# Side-chain swaps in a minibinder for a Neisseriaceae DNA-binding protein

Our target was a DNA-binding protein from Neisseriaceae, or possibly one domain of it: MDKMTQKLQFADQLKVTMQAKGYAPKASILEREFNLRYFGKPITLHAAGKWLRGEAIPHNDKVVKLAKWLEVQPANLVYGLDLRDEIDRLS

Our starting minibinder was: SPALRREAREIARDFLERYGKEKPEAIRKLARWIEREGLSRRDFKAIHNELVAQGLSPEEIYDEIMRRAQ

Every structure and binding effect here was computed, and none was measured.

## Beside the target's Asn35 and Tyr38

We began with Lys45Arg, in the binder's third helix. The lysine hydrogen-bonded to the target backbone at Asn35 and Tyr38 and rested against Phe39. Predicted affinity fell sharply. Arginine made all the same contacts, so they do not explain the drop.

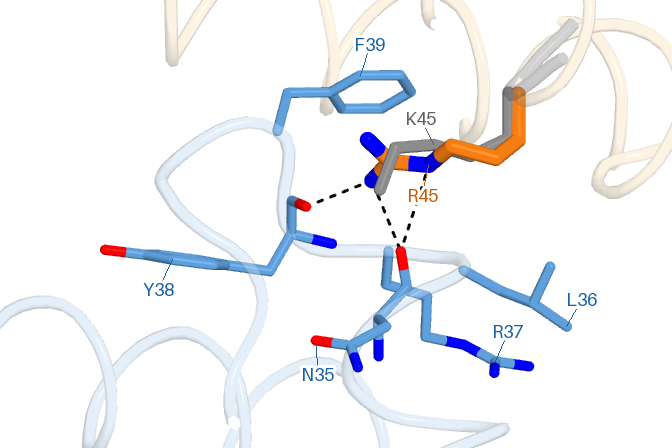
Lys45Arg near target Asn35, Tyr38 and Phe39, with the old side chain gray, the new one orange and the target blue. Dashes in these pictures mark polar contacts in a single prediction; the text follows the consensus of the predictions, so the two can differ.

Lys45Asp replaced that hydrogen-bonding lysine with a short acid. This was predicted to be severely damaging, and no reliable complex emerged. Aspartate probably lacked both the reach and the hydrogen-bond donor to engage that backbone.

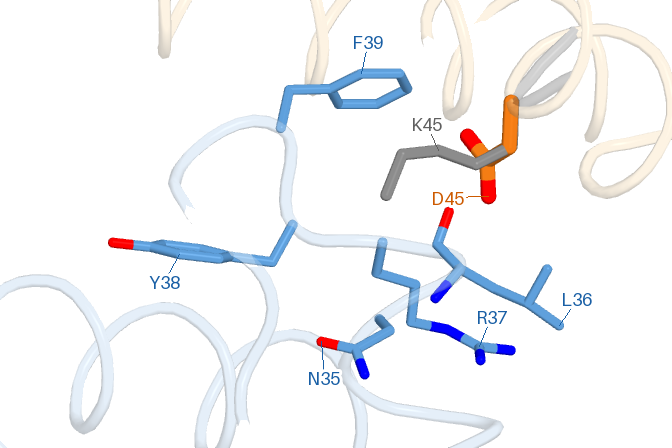
Lys45Asp, laid onto the earlier pose near target Asn35, Tyr38 and Phe39.

Next came Glu17Pro+Arg41Asn+Phe44Val. Glu17, in helix 1, had a salt bridge to the target's Lys65, while in helix 3 Arg41 lay against its Arg37 and Phe44 against its Phe39. The modelled interaction got much weaker, leaving the binder's position uncertain. Proline can disrupt a helix, but no single swap could be blamed.

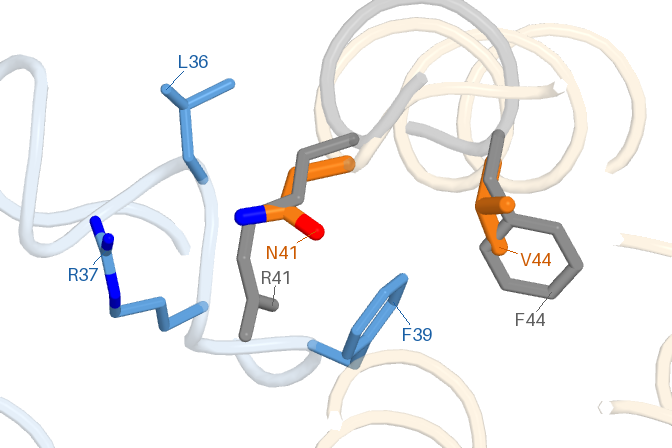
Arg41Asn and Phe44Val, overlaid on the earlier pose beside target Leu36, Arg37 and Phe39.

Arg6Gln+Asp14Lys+Lys45Gln changed the same lysine along with two helix 1 residues. Arg6 grazed the target's Glu71, and Asp14 touched its Phe39 and formed salt bridges with its Lys65 and Lys68. The combination was predicted to diminish binding greatly, and it gave no dependable pose. A lysine facing two lysines plausibly contributed through repulsion.

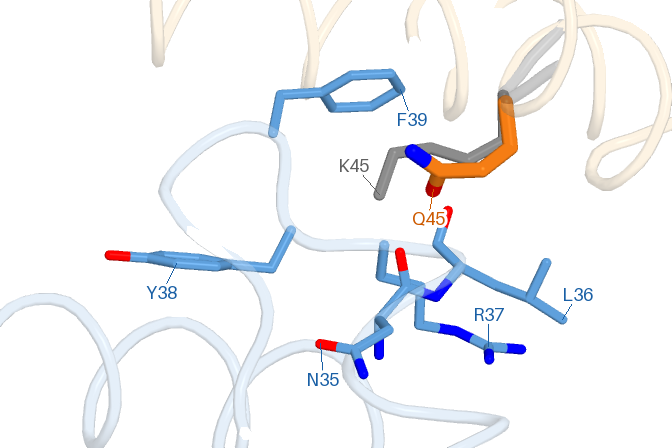
Lys45Gln, placed on the earlier pose near target Asn35, Tyr38 and Phe39.

## The charged contacts

Arg6Lys kept the positive charge where the binder brushed the target's Glu71. It was predicted to be tolerated, with little change, and the starting design remained the current lead. Lysine found no lasting partner, suggesting that this light touch mattered little.

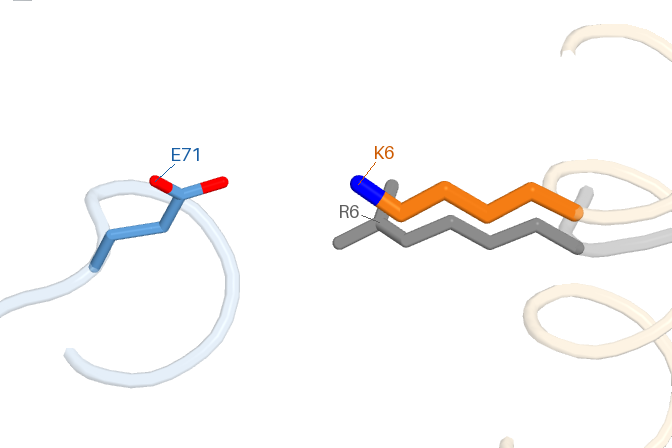
Arg6Lys beside target Glu71.

Asp14Asn+Arg41Trp+Lys45Thr altered the acid bridging the target's Lys65 and Lys68, the arginine on its Arg37, and the lysine bonded to its backbone. Predicted affinity dropped steeply, and the binder could not be placed with confidence. Lost polar contacts were a likely cause, though the three effects were inseparable.

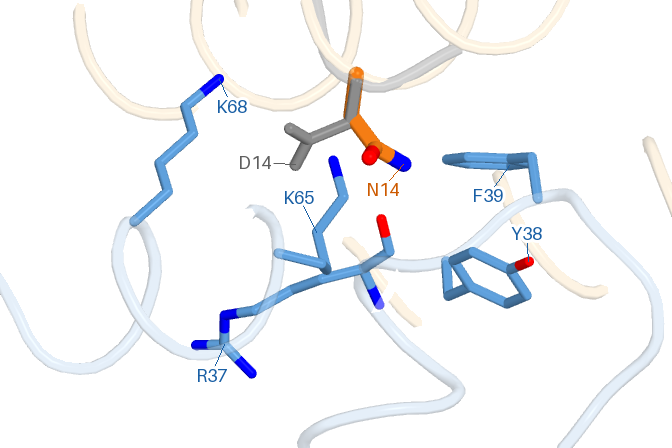
Asp14Asn, superimposed on the earlier pose near target Phe39, Lys65 and Lys68.

Arg13Lys concerned a helix 1 arginine close to the like charge of the target's Lys68. The modelled interaction stayed about the same, and the swap was not kept. The new lysine only skimmed Lys68 and, being positive too, presumably offered no new attraction.

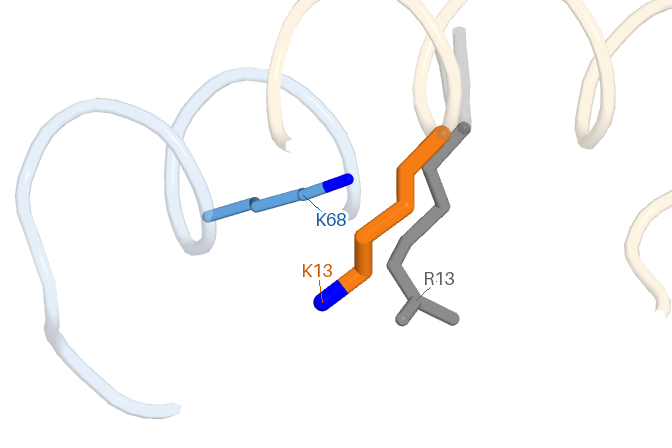
Arg13Lys beside target Lys68.

Arg41Glu reversed the charge of the residue lying against the target's Arg37. Would you expect that to help? It was predicted to be highly damaging, with no trustworthy pose. Charge pairing alone would have suggested a gain, so the arginine's packing may have mattered more than its repulsion.

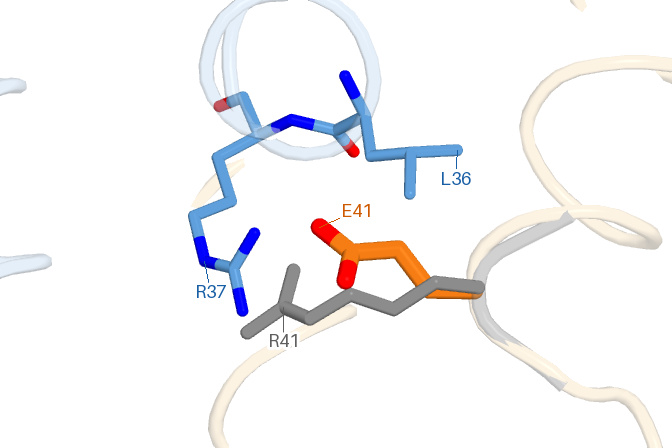
Arg41Glu, laid onto the earlier pose beside target Leu36 and Arg37.

Asp14Glu added one carbon to the acid that touched the target's Phe39 and paired with its Lys65 and Lys68. Predicted affinity fell a long way. Glutamate still reached Phe39 but made neither salt bridge, probably because the longer chain misplaced the charge.

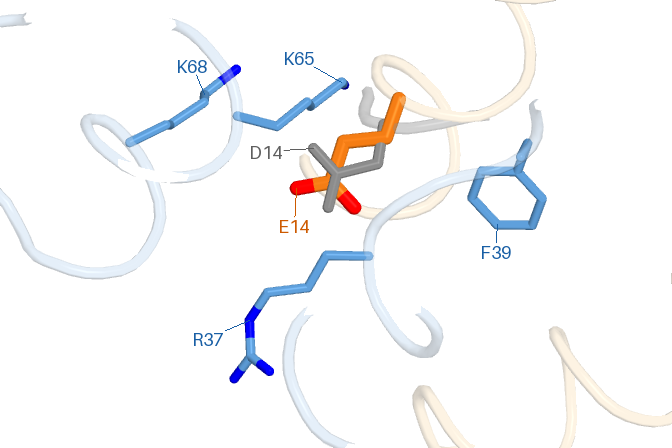
Asp14Glu among target Arg37, Phe39, Lys65 and Lys68.

## Around the target's Phe39 and Lys65

Phe44Leu exchanged a ring resting on the target's Phe39 for a smaller aliphatic group. The swap was predicted to diminish binding substantially, although leucine kept that contact. Nearby, the binder's Arg18 left the target's Gly40 and gained a hydrogen bond to the Phe39 backbone, and its Lys45 reached the target's Leu36. These gains apparently could not replace the fit of ring against ring.

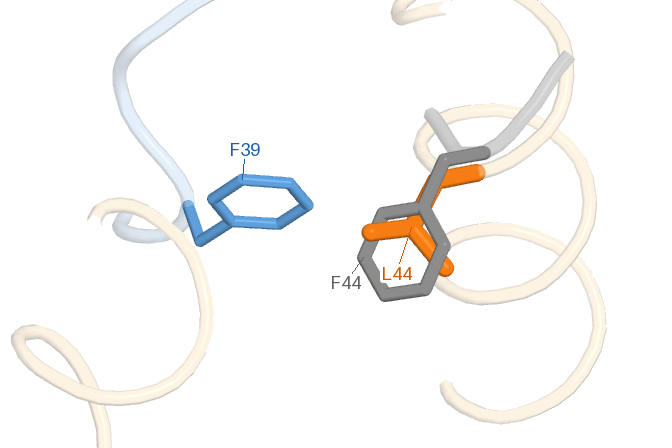
Phe44Leu against target Phe39.

Glu17Met put an uncharged side chain in place of the acid paired with the target's Lys65. The modelled interaction became far weaker. Methionine held no steady contact with the target, so the likely problem was giving up a salt bridge for nothing in return.

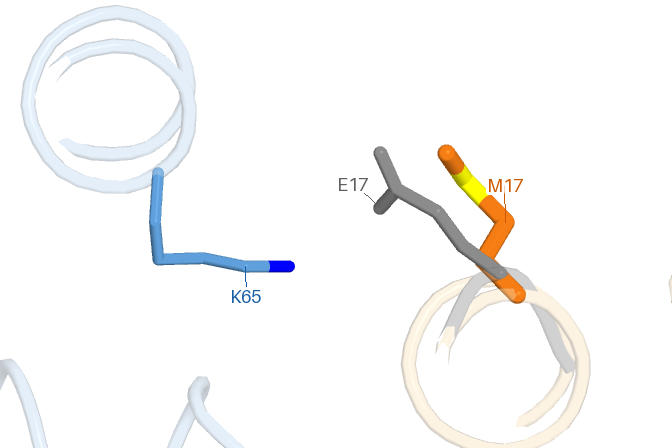
Glu17Met near target Lys65.

With His48Asp we returned to helix 3, where the histidine leaned on the target's Phe39. Here predicted affinity fell heavily. Aspartate still touched Phe39, but a small, charged group was probably a poor neighbour for an aromatic ring.

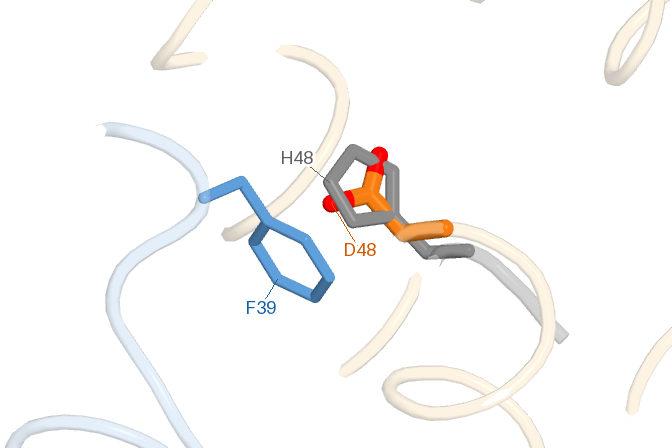
His48Asp against target Phe39.

His48Met offered the target's Phe39 a hydrophobic partner instead of that histidine. This too was predicted to be very damaging, and no clear binding arrangement emerged. Together, the two variants suggested that histidine's flat ring supplied something neither replacement could.

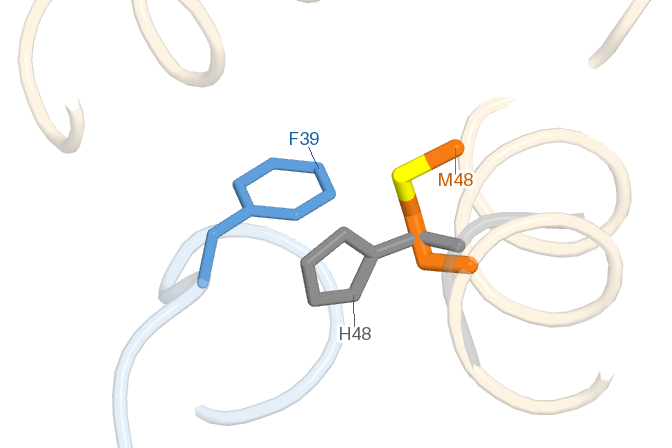
His48Met, overlaid on the earlier pose beside target Phe39.

Then came Phe15Ile+Arg18Gln+Arg41Gln. In helix 1, Phe15 and Arg18 both touched the target's Phe39, and Arg18 also met its Gly40 and formed a salt bridge with its Asp61. Arg41 lay on the target's Arg37. The modelled interaction weakened drastically, with no settled pose. Lost packing may have been responsible, but we could not say at which position.

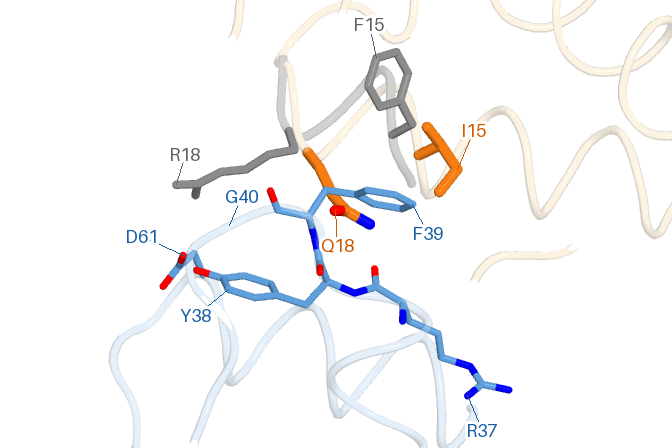
Phe15Ile and Arg18Gln, placed on the earlier pose near target Phe39, Gly40 and Asp61.

Lys45Val put a short, branched side chain where lysine had bonded to the target backbone at Asn35 and Tyr38. Predicted affinity fell, though less than with arginine or aspartate. Valine lost those bonds but nestled against the target's Leu36 and Phe39, while the binder's Arg41 gained a hydrogen bond to the Leu36 backbone. That may have been partial compensation.

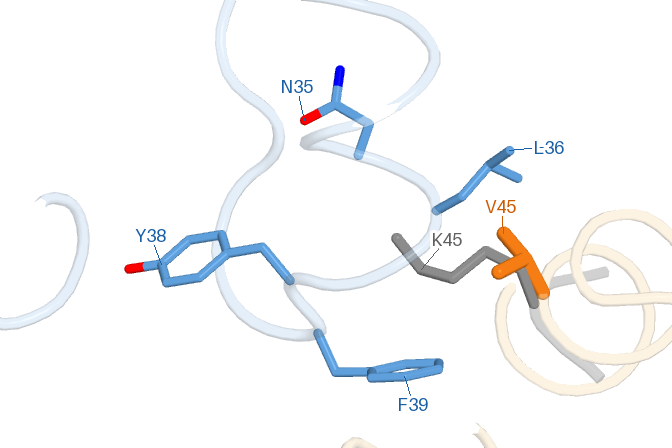
Lys45Val among target Asn35, Leu36, Tyr38 and Phe39.

Phe15Trp enlarged another of the rings touching the target's Phe39. It was predicted to diminish binding severely. Tryptophan kept the contact, but the binder's Asp14 lost its salt bridge to the target's Lys68, and Arg18 traded the target's Gly40 for a hydrogen bond to the Phe39 backbone. The extra bulk seemed to have displaced its neighbours.

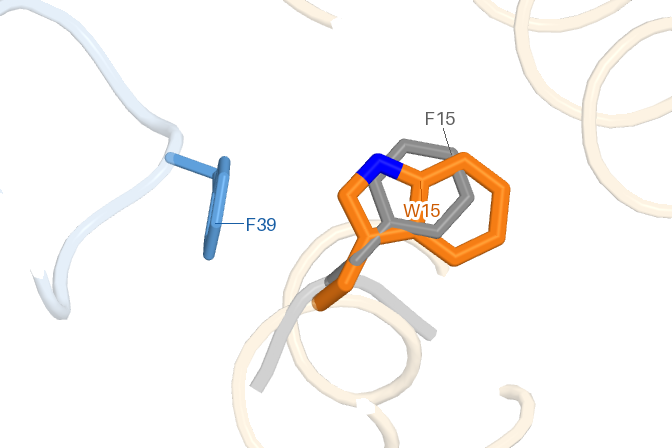
Phe15Trp against target Phe39.

Arg18Asp shortened and reversed the charge of the residue touching the target's Phe39, Gly40 and Asp61. This swap was predicted to boost binding, and the variant became the current lead. Aspartate gave up Gly40 and Asp61, but stayed against Phe39, hydrogen-bonded to its backbone and formed a salt bridge with the target's Lys65. The binder's Tyr19 now reached Phe39 as well. A short acid probably suited this lysine-bearing surface while letting another ring close in.

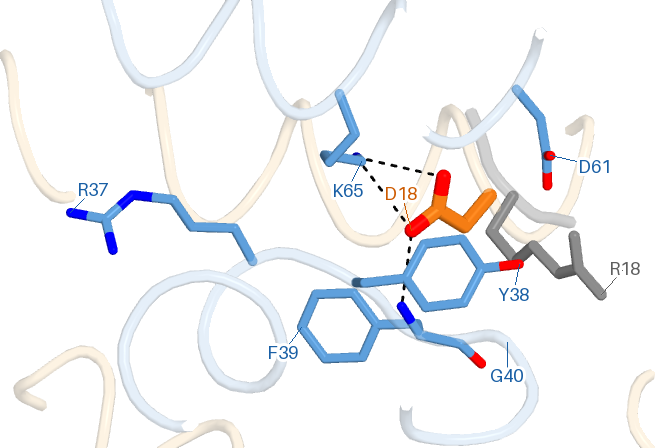
Arg18Asp among target Phe39, Gly40, Asp61 and Lys65.

## Along the binder's two contact helices

With Asp18 in place, we tried Arg42Gln+Phe44Tyr+Lys45His in helix 3. Arg42 grazed the target's Leu36, Phe44 sat on its Phe39, and Lys45 touched Phe39 and bonded to the backbone at Asn35 and Tyr38. Predicted affinity fell far below that of the current lead. Glutamine and tyrosine preserved the old contacts. Histidine kept the Asn35 bond and met Leu36, but lost Tyr38 and Phe39. That made it the likeliest culprit, although it was never tested alone.

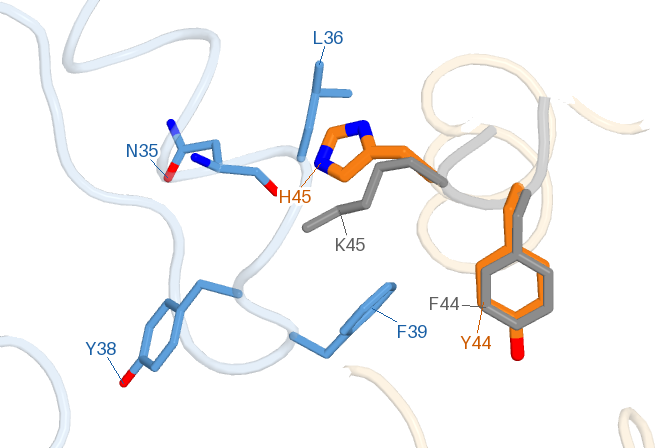
Phe44Tyr and Lys45His near target Asn35, Leu36, Tyr38 and Phe39.

Arg13Glu+Glu17Ile+Glu25Ser was also built on the Asp18 design. There, Arg13 sat near the target's positive Lys68, Glu17 formed a salt bridge with that lysine, and Glu25, in helix 2, had no stable target contact. The combination was predicted to be advantageous and became the current lead.

Glu13 now lay against Lys68 and supplied a salt bridge, Ile17 leaned on the same lysine, and Ser25 stayed clear of the target. The binder's Asp14 also came against the target's Arg37, while Glu10 approached the like charge of the target's Glu71. Turning repulsion into attraction at position 13 may have freed position 17 for hydrophobic packing, but no swap could be credited separately.

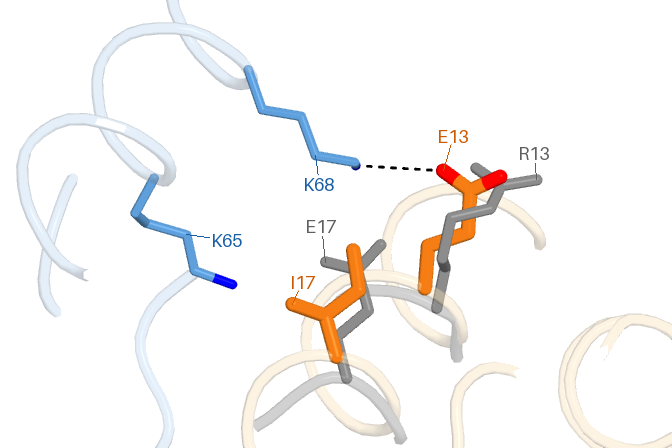
Arg13Glu and Glu17Ile near target Lys65 and Lys68.

## What this target wants from a binder

The best design overall carried Arg13Glu+Glu17Ile+Arg18Asp+Glu25Ser. It had a confidently modelled interface and far higher predicted affinity than the start: SPALRREAREIAEDFLIDYGKEKPSAIRKLARWIEREGLSRRDFKAIHNELVAQGLSPEEIYDEIMRRAQ

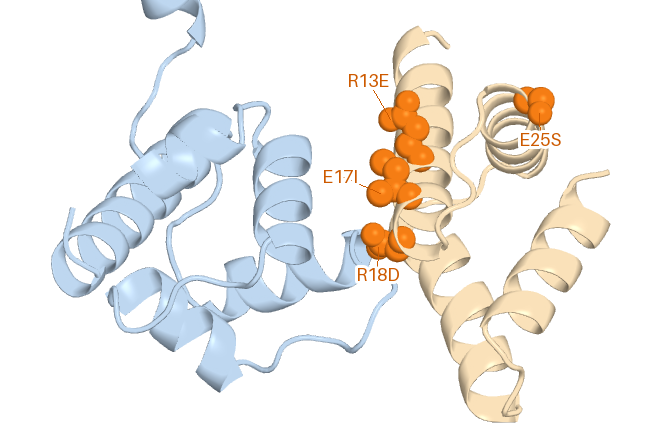
The final complex, with the target pale blue, the binder pale orange and the changed side chains as orange spheres.

The predictions favored surrounding the target's Phe39 with rings: the binder's Phe15, Tyr19, Phe44 and His48. They also favored Lys45 bonding to the target backbone at Asn35 and Tyr38, and Arg41 lying against the target's Arg37 despite their shared charge.

Facing the target's Lys65 and Lys68, the predictions favored acids: aspartate at binder positions 14 and 18, and glutamate at 13, which was tested only together with Ile17 and Ser25. Position 6 accepted either arginine or lysine.

The swaps to avoid, by these predictions, included resizing the rings at 15 and 44, replacing His48, lengthening Asp14, making position 41 acidic, and removing the acid at 17 with no contact to replace it. Lys45 tolerated none of the replacements tried, not even arginine, so matching a residue's charge was no guarantee of preserving predicted binding.